# Fitting a nanobody to a bacteriocin, one trial at a time

A tryptophan sits on a strand near the start of this target, a lactococcin 972 family bacteriocin from Micrococcales. It belongs to a site that mixes aromatic side chains with charged and polar ones, and the binder built against that site was a 120-residue nanobody. All structures and binding effects described here came from computation rather than measurement.

The target, which may be one domain of a longer protein: MATAETSWVGGGYWDRGADNKDVWSFYDHATKVHKASTLGREGTKSSGWIQPGKRAISIQLVKLSGNRAYYDFK

The starting nanobody: EVQLVESGGGLVQAGGSLRLSCAASGFTSSIEIMTWYRQAPGKEREWVAAITSDGNTNYADSVKGRFTISRDNSKNTVYLQMNSLKPEDTAVYYCNVLVEIGLFDFRFYWGQGTQVTVSS

Predicted structure:
């Protein structure tokens, strides 16, 4: 399944999706420490906590099903 | 040179209205998100409202139903219509834009701020 979506959530910009190759989560936050994660072929992959003003990035190869994208902030 | 210029701030009585503008110039890439933040004295800067390039809007709970964000893409300008203003809306209001400057590379730009003062 190919999906791609952007939205403003949690006070930040979240770009996430999956296609026939990759699952991704990109999260930008201007003021808060934040994180992006995916669930895919390598299991859960995290950007770690990223300082405000920089993009949090998680991208990996898809598995057959159950690919997921996540964001967080503190 | 890139530039964000806010305007429209001022002094208004409670229950009144103001319209803020932020004109963006000098950007070579499209602006993905235009956002308003505010900062009251002694407090942290807080998010108020955001509008995406395709027109999706989002608002902080404290301003929903009272504030409306909009953008004019032909002028690269974002607006904040503030109605039913309360003293707690008193703050410096900042324009913020998110621009894609390369593959996986995004940058935030801030304006200088405009003062909004709501008297009781």
């Amino acid at each position: 399944m190919a999906t791609a979506e952007t939205s403003w959530v949690g006070g930040g910009y979240w770009d996430r999706g999956a296609d026939n190759k990759d699952v991704w989560s990109f999260y930008d936050h201007a003021t808060k420490v934040h994180k992006a994660s995916t669930l895919g072929r390598e299991g859960t992959k995290s950007s770690g906590w990223i300082q405000p003003g920089k993009r949090a990035i998680s991208i990996q190869l898809v598995k057959l099903s159950g690919n997921r994208a996540y964001y967080d902030f503190k | 040179e890139v530039q964000l210029v806010e305007s429209g701030g001022g002094l208004v009585q409670a229950g009144g209205s103001l319209r803020l503008s932020c004109a963006a110039s000098g950007f070579t890439s499209s602006i993905e998100i235009m956002t308003w933040y505010r900062q009251a004295p002694g407090k942290e800067r807080e998010w108020v409202a955001a509008i995406t390039s395709d027109g999706n809007t989002n608002y902080a709970d404290s301003v929903k139903g009272r504030f409306t964000i909009s953008r004019d893409n032909s002028k690269n300008t974002v607006y904040l219509q503030m109605n039913s203003l309360k003293p707690e809306d008193t703050a410096v209001y900042y324009c913020n834009v998110l621009v894609e400057i390369g593959l996986f590379d995004f940058r935030f730009y801030w304006g200088q701020g405009t003062q909004v003062t709501v008297s009781s």

Numbering runs sequentially along each chain, with no antibody scheme applied. In the starting model, the nanobody's Ile33, Thr35, Trp47, Ala50 and Asn58 gathered around the target's Trp8. The third binding loop, CDR3, reached the target's Tyr13, Phe26, Asp28 and Arg55. Each trial modified the current lead, the best design up to that point, and was compared with it.

## Trial 1: F104E

In the computations, F104E was predicted to weaken binding. The nanobody's Phe104, in CDR3, had rested against the target's Phe26. With glutamate there, no reliable pose emerged, so the new contacts are unknown. A charged carboxylate was probably a poor substitute for a ring beside this aromatic residue. Phe104 stayed.

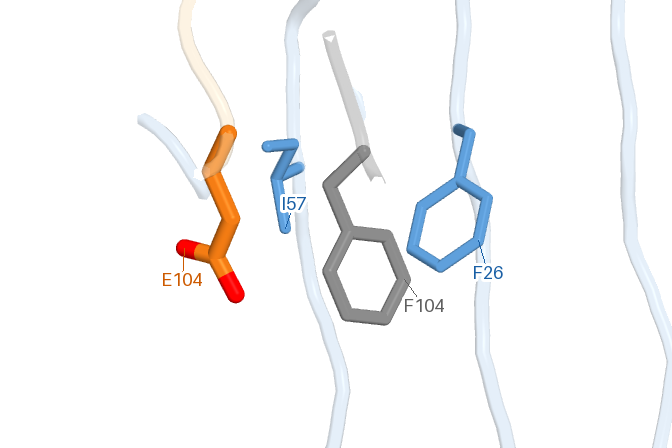
F104E near the target's Phe26 and Ile57, with the old side chain in gray, the new one in orange and target residues in blue. Each close-up shows one of several predicted models, with close polar atoms joined by dashes; the description keeps to bonds found in a majority of the models.

## Trial 2: L98R

The L98R form was predicted to perform worse than the current lead. Leu98, also in CDR3, had touched the target's Tyr13 and Asp28. Arginine can pair with aspartate, but this variant could not be placed on the target with confidence. The spot may suit a compact hydrophobic side chain better than a long, charged one. Leucine was retained.

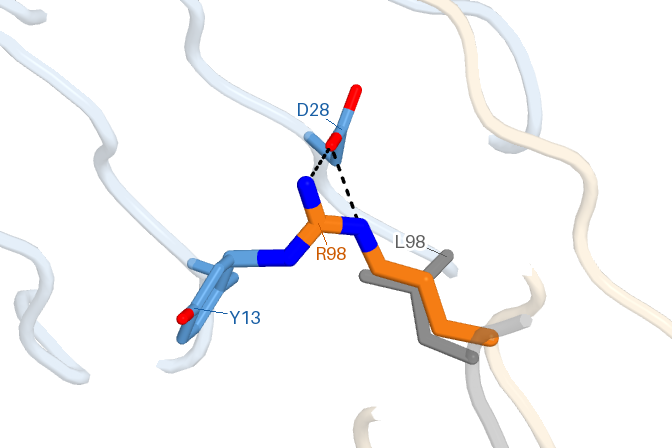
L98R beside the target's Tyr13 and Asp28.

## Trial 3: F106I

With F106I, predicted binding improved greatly. In CDR3, Phe106 had met only the target's Arg55, whereas isoleucine also reached Asp28 and Lys54. Long charged side chains such as lysine and arginine have hydrocarbon stems that a nonpolar neighbour can lean on.

Other contacts shifted too. The nanobody's Glu100 formed a salt bridge with Arg55, although it also came close to the like-charged Asp15. Its Phe104 reached the target's Ile57, while its Ile33 lost touch with Tyr13. The smaller, branched side chain seems to have let CDR3 settle more closely, and this variant became the current lead.

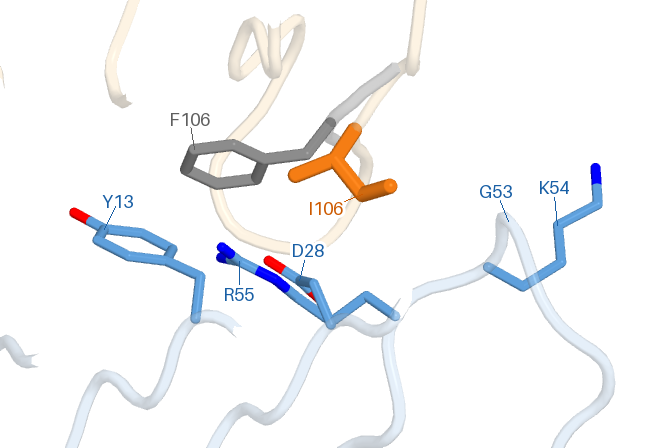
F106I among the target's Tyr13, Asp28, Gly53, Lys54 and Arg55.

## Trial 4: I106D

Under I106D, modelled binding was far worse. Aspartate gave no dependable pose in place of isoleucine's contacts with the target's Asp28, Lys54 and Arg55. Despite the positive charges nearby, it probably suffered from losing nonpolar surface and bringing a negative charge toward Asp28. Being smaller than phenylalanine was evidently not enough, and Ile106 remained.

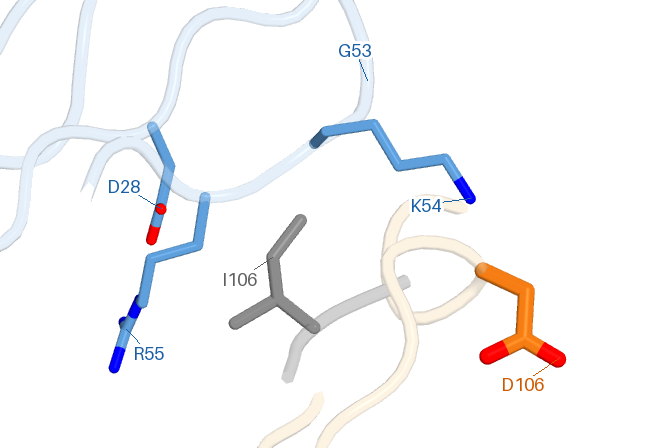
I106D laid onto the earlier design's pose, near the target's Asp28, Gly53, Lys54 and Arg55.

## Trial 5: I33V/E100Q/I106F

The I33V/E100Q/I106F variant was predicted to be a much weaker binder than the current lead. In CDR1, Val33 kept isoleucine's contact with the target's Trp8 and added Tyr13. In CDR3, however, neutral Gln100 made no lasting contact, giving up the Arg55 salt bridge, and Phe106 again touched only Arg55. These CDR3 losses are the likelier cause, though the replacements were not separated. None was kept.

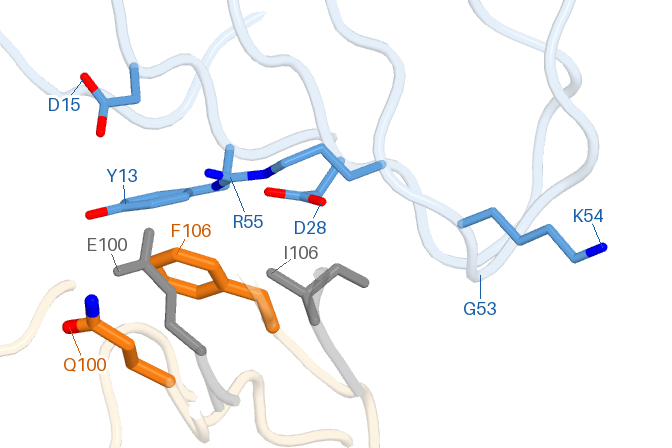
I106F and E100Q from this trial, with the target's Tyr13, Asp15, Asp28, Lys54 and Arg55.

## Trial 6: N58K/E100Q/I106F

N58K/E100Q/I106F was predicted to lower affinity sharply. Lys58, in CDR2, lay against the target's Trp8 as asparagine had. The Arg55 salt bridge and position 106's contacts with Asp28 and Lys54 disappeared again, and the nanobody's Phe104 also left the target's Ile57. The repeat cast suspicion on the shared E100Q/I106F pair and said little about lysine itself. The current lead stood.

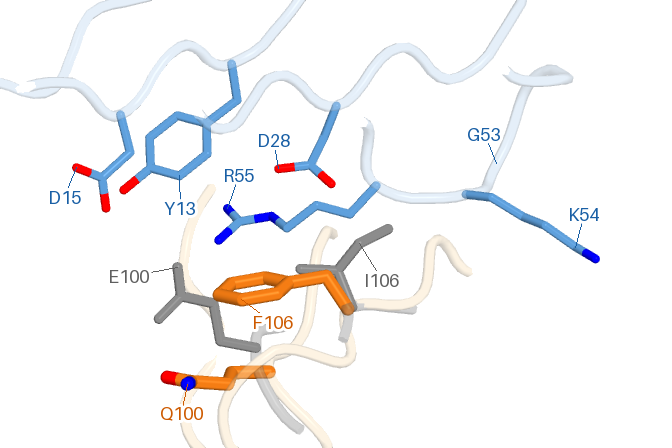
I106F and E100Q in the variant carrying N58K, near the target's Asp15, Asp28, Lys54 and Arg55.

## Trial 7: F104W

The calculations predicted weaker binding for F104W. Tryptophan preserved phenylalanine's contacts with the target's Phe26 and Ile57 and extended to Ile59, so the contacts alone do not explain the drop. The larger ring may have been harder to accommodate. Phenylalanine, preferred over both glutamate and tryptophan, stayed.

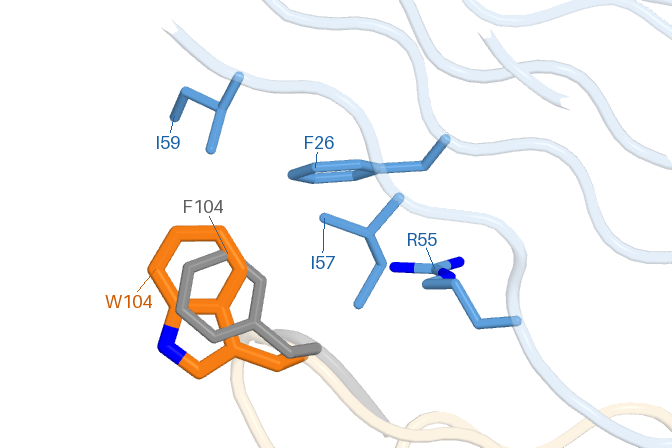
F104W against the target's Phe26, Arg55, Ile57 and Ile59.

## Trial 8: N58Y

Against the target, the N58Y form was expected to outperform the current lead. Both asparagine and tyrosine touched the target's Trp8, so the gain did not come from a new partner. A broad aromatic ring plausibly covered the tryptophan better than a small amide could. Tyr58 was carried forward.

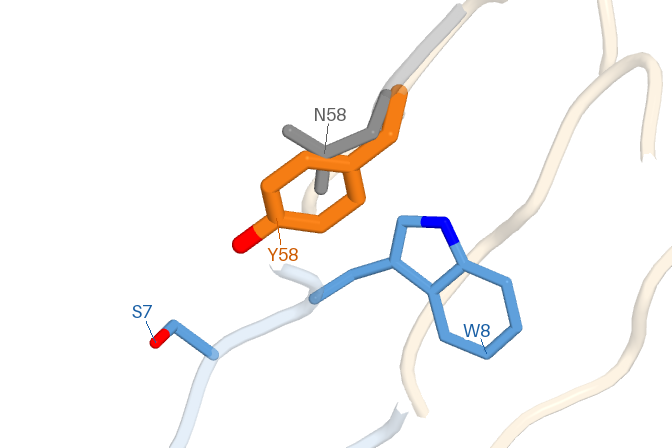
N58Y beside the target's Ser7 and Trp8.

## Trial 9: I33G/N96E/F108H

With I33G/N96E/F108H, predicted binding suffered badly. Glycine, having no side chain, lost position 33's contact with the target's Trp8. In CDR3, Glu96 only grazed Ala30, as asparagine had. His108 held on to Ala30 and Gly53 but lost phenylalanine's contacts with Asp28 and His29.

Elsewhere, some contacts formed, including the nanobody's Leu98 with Trp8, while its Ile106 left Lys54 and its Trp110 left Thr31. Thinner packing at both ends of the site could explain the result, but no single replacement can be blamed. The set was dropped.

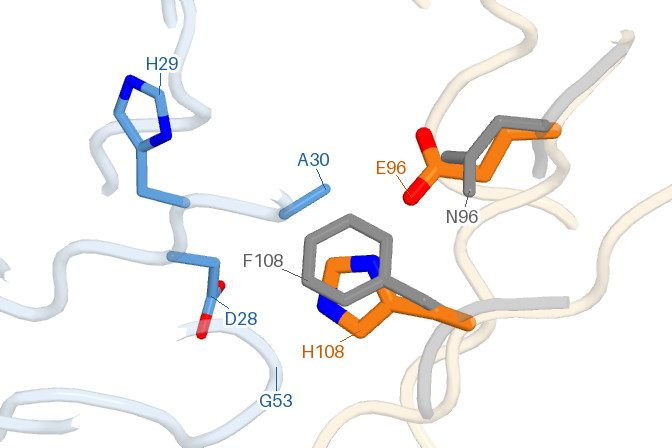
F108H and N96E near the target's Asp28, His29, Ala30 and Gly53.

## Trial 10: T52L/D54N/N56S

Under T52L/D54N/N56S, computed binding was about the same. None of these CDR2 positions had made steady contact before. Leu52 now lay against the target's Thr6, Ser7 and Tyr13, Asn54 brushed Thr6, and Ser56 stayed clear. The contacts do not reveal why the added packing brought no net gain. The current lead was unchanged.

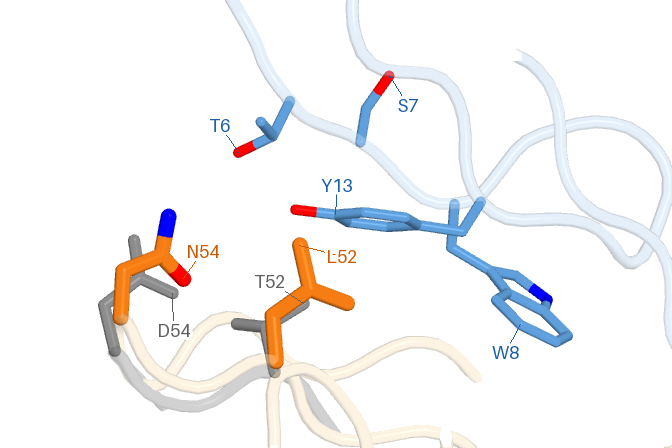
T52L and D54N by the target's Thr6, Ser7, Trp8 and Tyr13.

## Trial 11: I33V/T52L/D54N

The I33V/T52L/D54N variant was a stronger predicted binder than the current lead. Leu52 and Asn54 made the same contacts as in trial 10, and Val33 touched the target's Tyr13 as well as Trp8. The shorter valine may have fitted better alongside the new leucine. However, this variant also kept the nanobody's Asn56, so the comparison with trial 10 does not isolate valine. All three replacements entered the current lead.

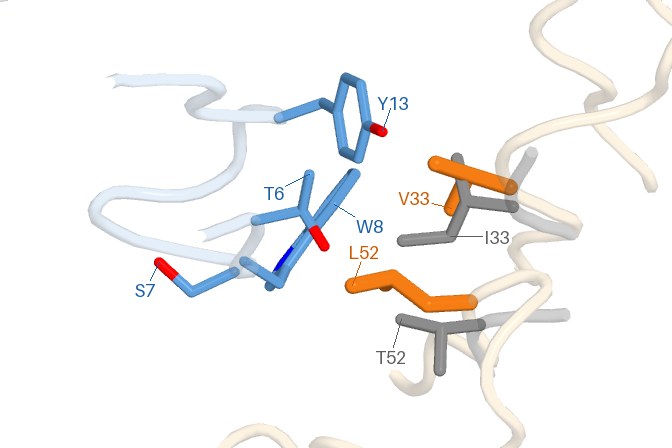
I33V and T52L against the target's Thr6, Ser7, Trp8 and Tyr13.

## Trial 12: F108Y

F108Y was predicted to leave affinity roughly intact. Tyrosine kept phenylalanine's contacts with the target's His29, Ala30 and Gly53 and added hydrogen bonds to the backbone of His29 and Ala30, but lost Asp28. New hydrogen bonds often just replace bonds to water, which may be why they brought no clear benefit. Phe108 stayed.

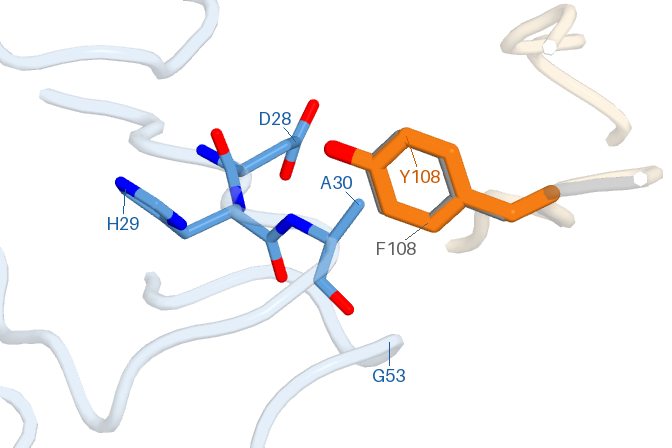
F108Y beside the target's Asp28, His29, Ala30 and Gly53.

## Trial 13: A50E

In the modelling, A50E was predicted to weaken binding severely. The nanobody's Ala50, in CDR2, had sat against the target's Trp8, and the glutamate variant yielded no trustworthy pose. There was probably little room for a longer side chain, and burying a charge there would be costly. Alanine was retained.

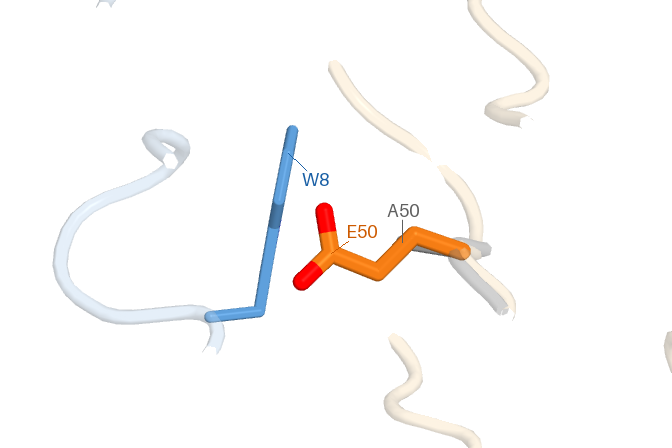
A50E laid onto the earlier design's pose, next to the target's Trp8.

## Trial 14: L52T/L103I/F108Y

The L52T/L103I/F108Y form was predicted to fall short of the current lead. Thr52 still touched the target's Tyr13 but no longer reached Thr6 or Ser7. In CDR3, Ile103 preserved a backbone hydrogen bond to Arg55 and added contact with Phe26, while Tyr108 behaved as in trial 12. Since F108Y alone had been about neutral, the lost Leu52 packing is a plausible cause, though L103I cannot be excluded. Nothing was carried forward.

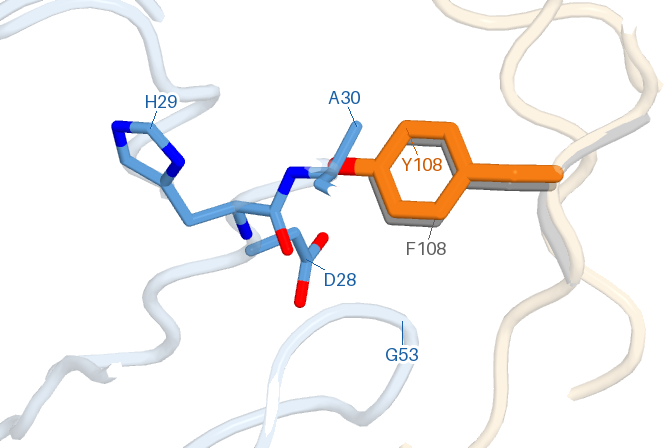
F108Y from this combination, with the target's Asp28, His29, Ala30 and Gly53.

## Trial 15: L52E/Y58L/E100Q

For L52E/Y58L/E100Q, predicted binding fell steeply. Glu52 kept contact with the target's Ser7 and hydrogen-bonded to the Trp8 backbone, but gave up Thr6 and Tyr13. Leu58 touched only Trp8, whereas tyrosine in the current lead also met Ser7. Gln100 merely skimmed Arg55, with no salt bridge. Elsewhere, the nanobody's Tyr37 gained Thr31 and its Leu98 lost Asp28. The losses in packing and charge pairing may all have contributed, and the variant was set aside.

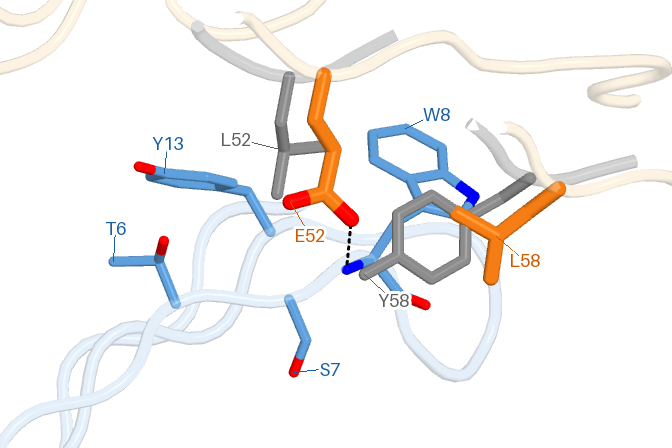
L52E and Y58L near the target's Thr6, Ser7, Trp8 and Tyr13.

## Trial 16: L52I

Under L52I, expected binding was essentially unaffected. Isoleucine met the target's Thr6, Ser7 and Tyr13 just as leucine had, suggesting that hydrophobic bulk mattered more here than the exact branching. Leu52 remained.

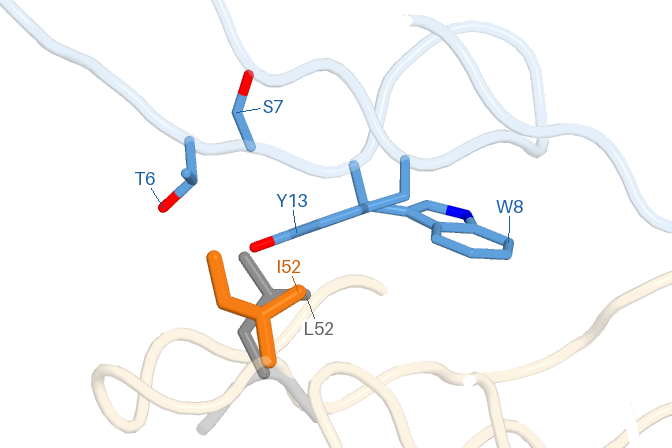
L52I against the target's Thr6, Ser7, Trp8 and Tyr13.

## Trial 17: V33F

The V33F variant was modelled as a far weaker binder than the current lead. Phenylalanine touched the target's Trp8 and Tyr13, as valine had, but the nanobody's Leu98 lost its contact with Tyr13. The bulky ring probably crowded a space suited to a smaller aliphatic side chain. Val33 stayed.

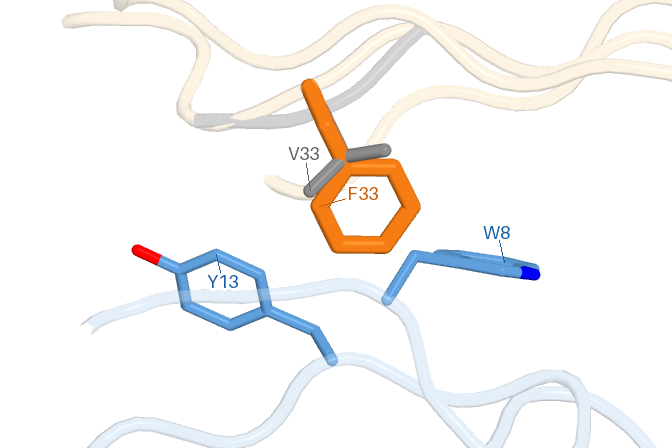
V33F beside the target's Trp8 and Tyr13.

## What the target wants from a binder

The best design came from trial 11 and carried I33V/T52L/D54N/N58Y/F106I. It was predicted to bind far better than the starting nanobody, with a confidently modelled interface.

Its sequence: EVQLVESGGGLVQAGGSLRLSCAASGFTSSIEVMTWYRQAPGKEREWVAAILSNGNTYYADSVKGRFTISRDNSKNTVYLQMNSLKPEDTAVYYCNVLVEIGLFDIRFYWGQGTQVTVSS

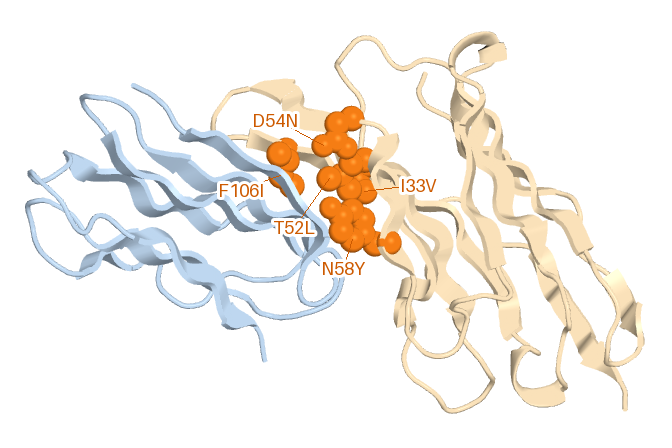
The whole final complex, with the target in pale blue, the nanobody in pale orange and side chains that differ from the start as orange spheres.

Around the target's Trp8 and Tyr13, the predictions favor closely fitted, mostly nonpolar side chains. On the nanobody, that means a modest aliphatic residue such as valine at 33, alanine at 50, leucine or isoleucine at 52, tyrosine at 58 and leucine at 98. Its Glu32, Thr35 and Trp47 also touched this patch but were never varied.

In CDR3, the predictions favor phenylalanine at 104 against the target's Phe26 and Ile57, and isoleucine at 106 against Asp28, Lys54 and Arg55. Either phenylalanine or tyrosine suits position 108, by His29 and Ala30. The Glu100 salt bridge to Arg55 looks worth keeping, although it was only ever removed alongside other changes.

The predictions argue against the charged residues tried at nanobody positions 50, 98, 104 and 106, even where an opposite charge lies nearby. They also discourage oversized rings, namely phenylalanine at 33 or 106 and tryptophan at 104. On this target, they favor a side chain that fits its space over one that simply touches more.